Antibody Fv variants against a Bacteroidota polymerase beta nucleotidyltransferase domain-containing protein

Target sequence: MVIKENYCRAEEIGLSNEDLNKIRLVFTSFSKIEQVLLYGSRAKGSAKTYSDIDITLIGDYLDLNTKYNLDLALDDLYLPYTFDISIFSNIDNPDLLSHIERMGKLLYTI

Starting Fv: VH: QVQLQESGPGLVKPSQTLSLTCSFSGFSLTGVLEAVGWIRQPSGKGLEWLAHIYGGGDTAYNPSLKSRLTISKDTSKNQVSLKITSVTAADTAVYFCARVTIVNAEKNSWGQGTLVTVSS VL: DIQMTQSTSSLSASVGDRVTITCRASQSVYDALNWYQQKPGKAVKLLIYWASSLQSGVPSRFSGSGSGTDYTLTISSLQQEDFATYFCQQLISGQWTFGQGTKLEIK

Co-folded model of the target and the binder:
Amino acid sequence: MVIKENYCRAEEIGLSNEDLNKIRLVFTSFSKIEQVLLYGSRAKGSAKTYSDIDITLIGDYLDLNTKYNLDLALDDLYLPYTFDISIFSNIDNPDLLSHIERMGKLLYTI
Amino acid sequence: QVQLQESGPGLVKPSQTLSLTCSFSGFSLTGVLEAVGWIRQPSGKGLEWLAHIYGGGDTAYNPSLKSRLTISKDTSKNQVSLKITSVTAADTAVYFCARVTIVNAEKNSWGQGTLVTVSS
Amino acid sequence: DIQMTQSTSSLSASVGDRVTITCRASQSVYDALNWYQQKPGKAVKLLIYWASSLQSGVPSRFSGSGSGTDYTLTISSLQQEDFATYFCQQLISGQWTFGQGTKLEIK
């Protein structure tokens, strides 16, 4: 899968710059996370104000403990969004994989 | 009230290991987004980040110094420690510990610093 | 790795002057940038976080601005107590990278 290196803009995904910057900074505290891709309605431009933030994590050593701690860290932002977090290597749904490859937007890379 | 205080040996001989301890009060280092770390400043020079450790245990190191650095924490004692191996005169500096947090950046705070001199 | 450059190492100005101190990142830091003040014999003090947010207790003559790779600390009317060295710091890479510092001397 070829991942683009250009970060998406906050307005493209229906977030404020302040919120997106806070979310991005959370990823920097997790050394095992190499990339984060956004998908779902926010990646398609059809999100409503409080639509879920659907993200998938890319990295060689990711496990459920990393996912759990990331979820807690994002909750500590006290933002009005629900995060749906997956590990990319664990996704086996071909429709979802196709969507992520076609519409996925880069939130974070090391 | 948040306070951080560095303690160290003052004087260290070349080739030895420098051990520093940051003792802090007014918070506990438990948040995944909170970090305590070390920055040094040689006399008349700028600030050089060394390493930091998050409340969740993840660490980050300055890549140019990584092979010589070990950071650790003791959460129950509110302490973060740094070891620097094989010191030389280039390691003479004031060493600061600091709290840096992503979410509540207004809570960032620094210790007063402790001078460490590496001399024969 | 992200490098932070403060191209001016030393700056002299008079009380009442407007002073700008610049910081350039080698790549975008997305407003994850702090400004610090260091006076001789004093603890390092946070002035600005998130590029433009003023820390509590910092006088309103201090302000931060910029985006992407280019950031500025402004002191709108310089006071005698503003003699200090000013550092920027980026946080986005998971490293706490500082600029080299700008020493402000008041005449």

HC and LC mark the antibody's heavy and light chains, and numbering is sequential along each chain. All structures and effects on binding are computed estimates, with no experiment behind them.

The site is mostly helical. Target L25 is surrounded by HC I102 and LC A32, W50 and I92, while HC V32, L33 and V103 reach a second helical stretch around target A73 and L77. Target loop residues Y7, F30 and S31 also meet the antibody. Each variant is compared with the baseline, the best design so far.

HC L33->M changes a CDR-H1 leucine that rests against target V26 and A73. The swap is predicted to impair binding, so leucine stays. The model cannot place this variant reliably, but a flexible, unbranched methionine may fit the hydrophobic patch less snugly.

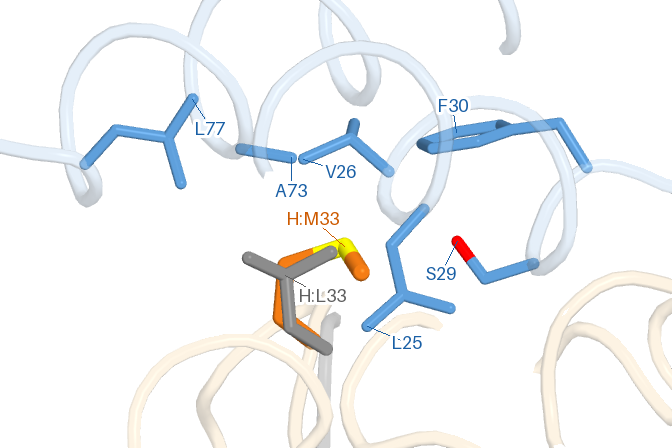
HC L33->M, with the old side chain gray, the new one orange, and target L25, V26, S29, F30, A73 and L77 blue. The close-ups each come from a single predicted structure, whose polar contacts are dashed; the text goes by what most predictions agree on, which may be fewer bonds.

LC L91->A shortens a CDR-L3 side chain that only grazes target L25 and T28. Predicted affinity falls, and the swap is dropped. No dependable bound structure emerges. Such light contacts hardly explain the loss, so the leucine may also support the neighboring loops.

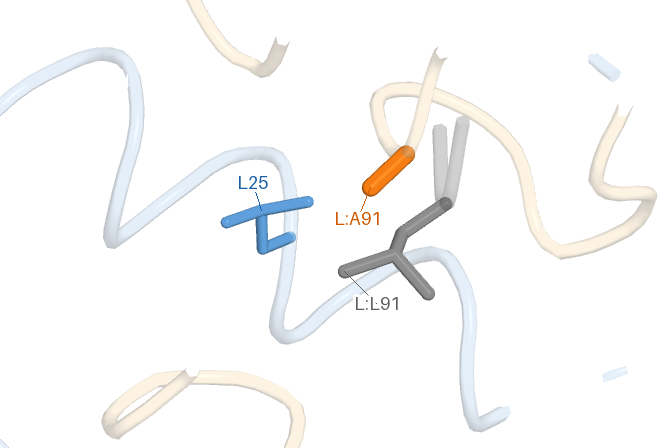
LC L91->A beside target L25.

HC L33->W puts a large aromatic group in place of the leucine contacting target V26 and A73. This is predicted to be harmful and is set aside. The new contacts are uncertain. Taken with methionine, the result suggests that leucine's size and shape matter here beyond simple hydrophobicity.

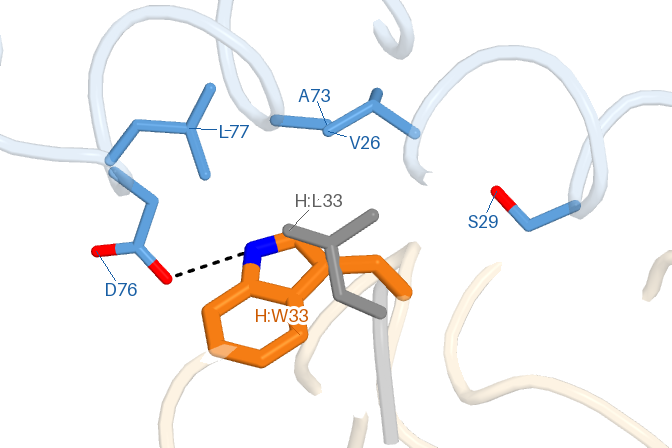
HC L33->W with target V26, S29, A73, D76 and L77.

HC L29->S replaces a CDR-H1 residue that has no persistent contact with the target. The swap is expected to reduce affinity, and the baseline stands. The complex is not modeled with confidence. A leucine here may anchor the loop that presents HC V32 and L33, a job poorly suited to a small polar serine.

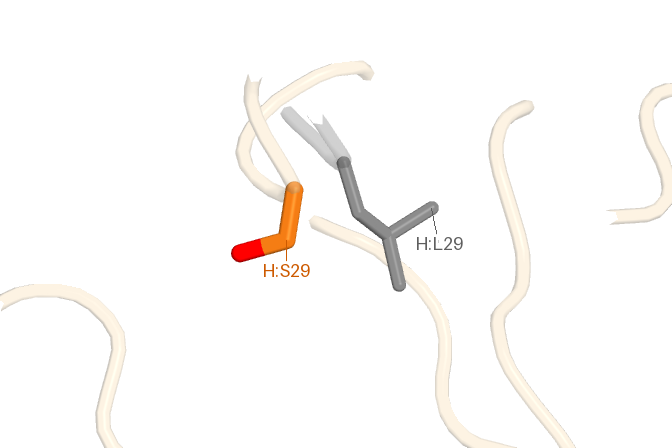
HC L29->S, with no target residue near enough to draw.

LC Y30->Q removes a CDR-L1 ring that lies against target Y7, at a position that also makes a backbone hydrogen bond to target N21. The change is predicted to be deleterious and is not kept. Glutamine's placement is unresolved, but its amide is probably a poor substitute for an aromatic face.

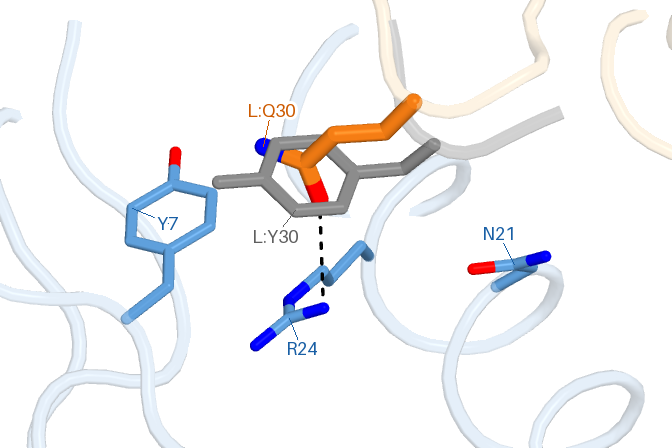
LC Y30->Q near target Y7, N21 and R24.

HC Y54->D exchanges the CDR-H2 tyrosine covering target S29 for a short acid. Predicted affinity falls, so tyrosine remains. The model offers no trustworthy arrangement. Aspartate would plausibly cover less surface, and its charge is costly to shield from water.

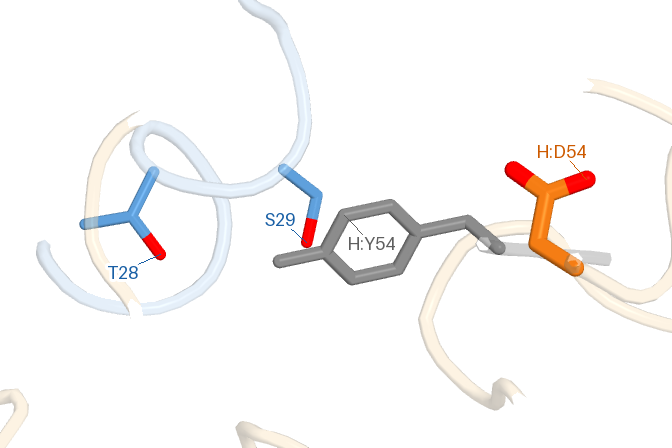
HC Y54->D with target T28 and S29.

HC D58->Q alters the CDR-H2 aspartate that hydrogen bonds to both the backbone and side chain of target S31. It is predicted to impair binding and is discarded. Although the resulting geometry is uncertain, the longer, neutral glutamine likely cannot reproduce the bonds of a compact carboxylate.

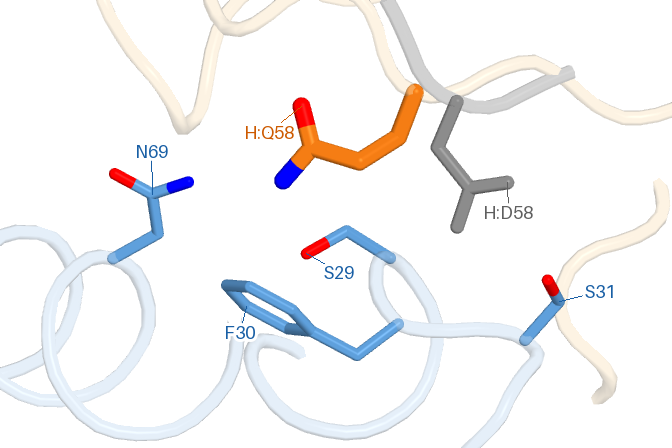
HC D58->Q with target S29, F30, S31 and N69.

LC A32->V enlarges a CDR-L1 alanine that sits against target L25. The variant is expected to have reduced affinity, leaving the baseline unchanged. No reliable complex is obtained. With several side chains already around target L25, there may be no room for valine's branch.

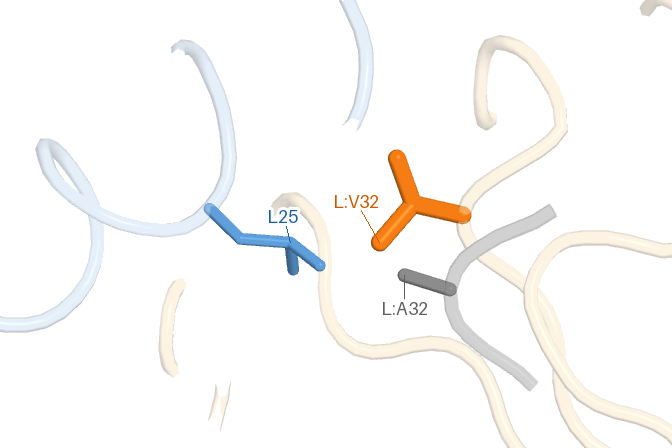
LC A32->V beside target L25.

LC I92->F introduces a ring where a CDR-L3 isoleucine contacts target L25. Predicted affinity rises, and this variant becomes the baseline. The phenylalanine lies against target T28, while LC Y30 loses its backbone hydrogen bond to target N21. The broader side chain may cover this part of the helix well enough to outweigh that loss.

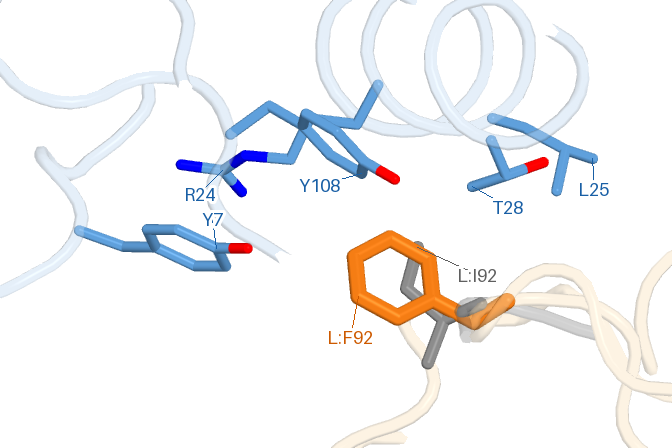
LC I92->F with target Y7, R24, L25, T28 and Y108.

LC G94->R adds a long, charged side chain at a CDR-L3 glycine that just brushes target T28. The swap is predicted to be beneficial and is carried forward. Arginine hydrogen bonds to the backbone of target T28 and rests against target T28 and S31. The bond from LC Y30 to target N21 returns, though LC F92 loses its contact with target T28. The gain plausibly comes from arginine's reach and its ability to donate to a backbone carbonyl.

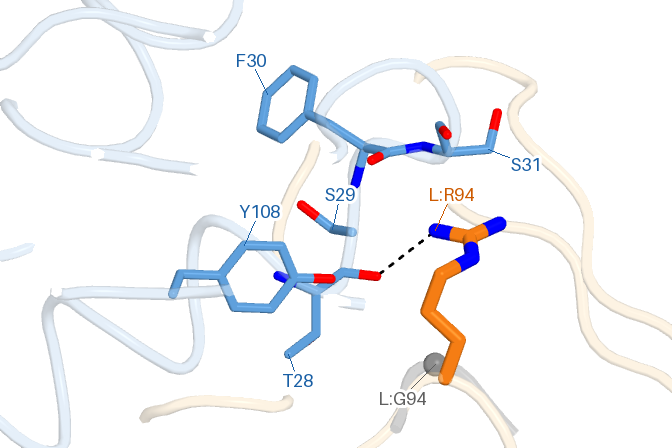
LC G94->R with target T28, S29, F30, S31 and Y108.

LC Y30->D places an acid where tyrosine contacts target Y7 and keeps a backbone bond to target N21. Predicted affinity falls sharply, and the swap is rejected. The model settles on no convincing complex. As with glutamine, losing the ring is the likely cost, and any attraction to nearby target R24 appears unable to repay it.

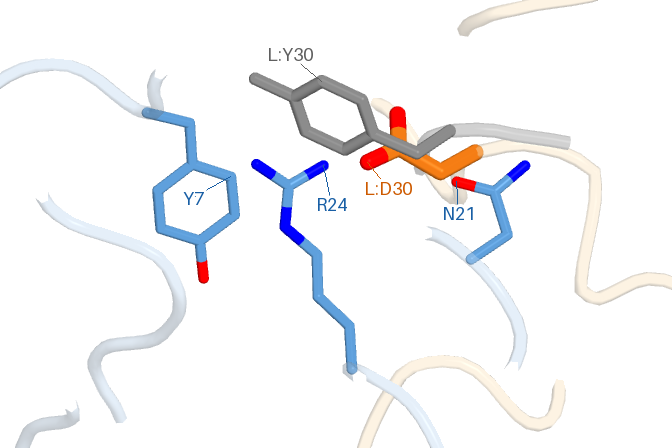
LC Y30->D near target Y7, N21 and R24.

LC Y30->K puts a positive charge in place of the same tyrosine, next to target Y7 and N21. This is predicted to be strongly deleterious, so the baseline holds. Lysine keeps the backbone bond to target N21, but it loses the contact with target Y7 and sits close to the positive target R24. Repulsion probably adds to the cost of removing the ring.

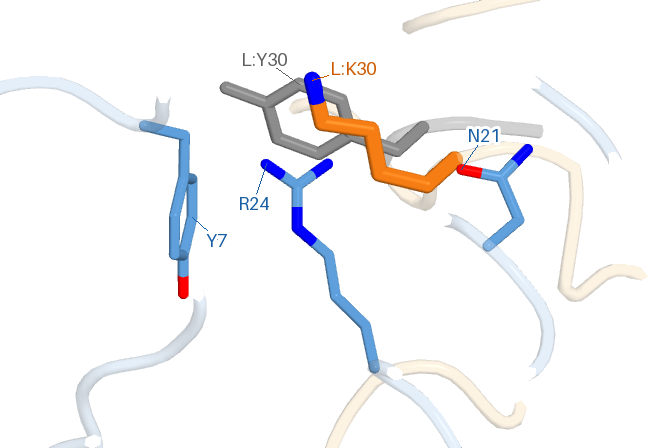
LC Y30->K near target Y7, N21 and R24.

LC Y30->F removes the hydroxyl from the tyrosine that meets target Y7 and N21. The swap is predicted to improve binding greatly and joins the baseline. Phenylalanine retains both interactions and also lies against target R24, while HC V103 loses contact with target L77. The variants at this position suggest that it favors a nonpolar ring, which may settle between target Y7 and R24 more easily without a hydroxyl to keep solvated.

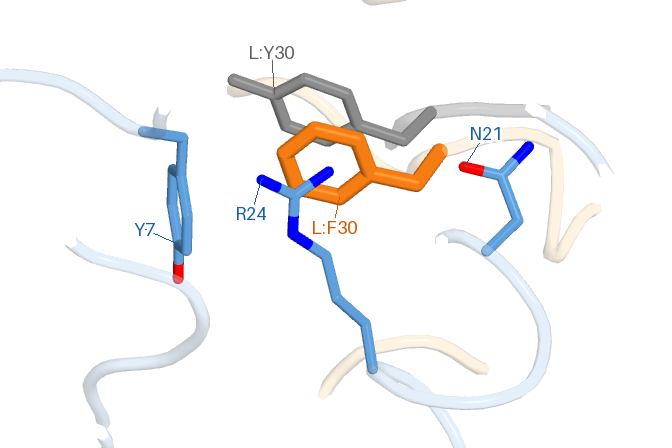
LC Y30->F near target Y7, N21 and R24.

HC Y54->F takes the hydroxyl off the ring covering target S29. The change is predicted to be neutral, and the baseline keeps tyrosine. Phenylalanine still covers target S29. Elsewhere, HC V103 gains contacts with target K22 and L77, and LC R94 stops resting against target T28. Given the aspartate result, the ring seems to matter here and the hydroxyl very little.

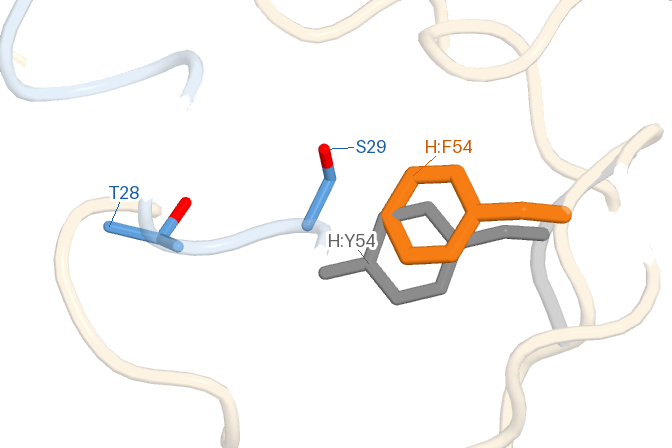
HC Y54->F with target T28 and S29.

HC A105->L extends a CDR-H3 alanine that makes no lasting target contact. The swap is expected to enhance affinity and is adopted. Leucine reaches target L25, and HC V103 picks up target K22 and L77, while LC R94 loses its packing against target T28. The same secondary shifts accompany HC Y54->F without a predicted gain, so fuller enclosure of target L25 is the likelier cause.

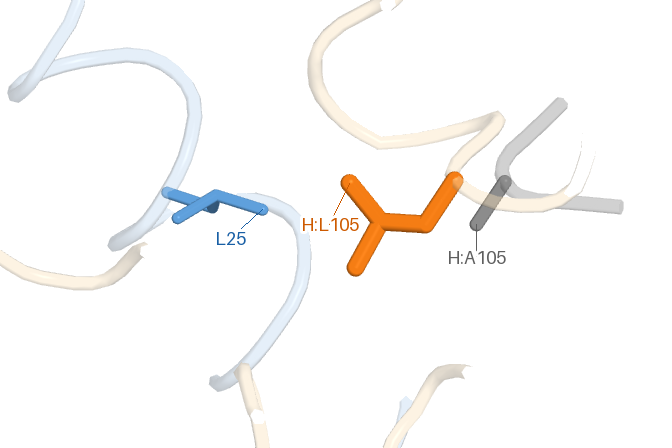
HC A105->L beside target L25.

LC D31->S removes the charge from a CDR-L1 residue in marginal contact with target N21. Predicted affinity is about the same, and aspartate stays. Serine makes similarly faint contact, which suggests that neither side chain contributes much.

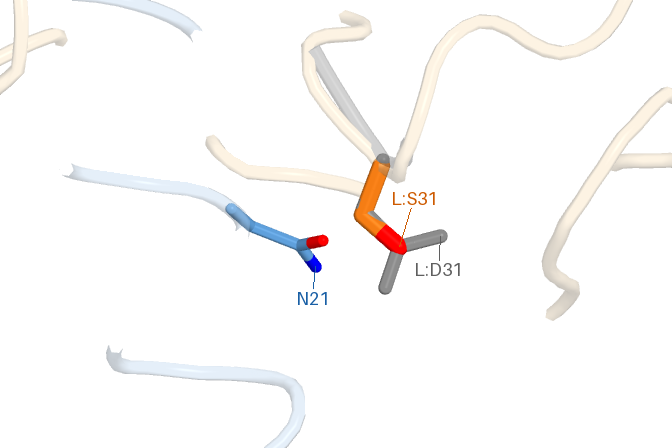
LC D31->S beside target N21.

The best design of the series carries LC Y30->F, I92->F and G94->R together with HC A105->L. It is predicted to bind far better than the starting Fv, and its interface is modeled with confidence. In this model, LC F92 contacts target Y7, R24, T28 and Y108.

Final Fv: VH: QVQLQESGPGLVKPSQTLSLTCSFSGFSLTGVLEAVGWIRQPSGKGLEWLAHIYGGGDTAYNPSLKSRLTISKDTSKNQVSLKITSVTAADTAVYFCARVTIVNLEKNSWGQGTLVTVSS VL: DIQMTQSTSSLSASVGDRVTITCRASQSVFDALNWYQQKPGKAVKLLIYWASSLQSGVPSRFSGSGSGTDYTLTISSLQQEDFATYFCQQLFSRQWTFGQGTKLEIK

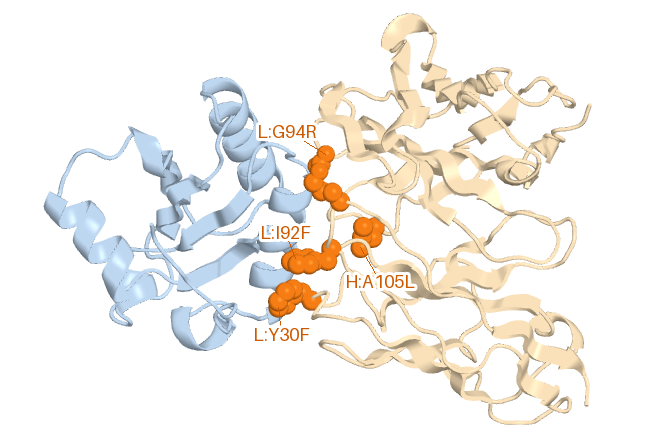
The whole final complex, with the target pale blue, the Fv pale orange, and side chains that differ from the start as orange spheres.

The predictions favor a close hydrophobic enclosure of target L25, formed by HC I102, a leucine at HC 105, LC W50 and a small alanine at LC 32. They favor phenylalanine at LC 30 and LC 92, against the surface around target Y7 and R24, and leucine at HC 33, against target V26 and A73. HC 54 does best with an aromatic ring over target S29, whether tyrosine or phenylalanine. The preferred polar anchors are aspartate at HC 58, bonded to target S31, and arginine at LC 94, bonded to the backbone of target T28.

The same predictions argue against replacing the ring at LC 30 with an amide or either charge, placing an acid at HC 54, or lengthening HC D58 to glutamine. They also disfavor extra bulk at LC 32, methionine or tryptophan at HC 33, and trimming HC L29 or LC L91, which seem to matter despite little or no direct contact with the target.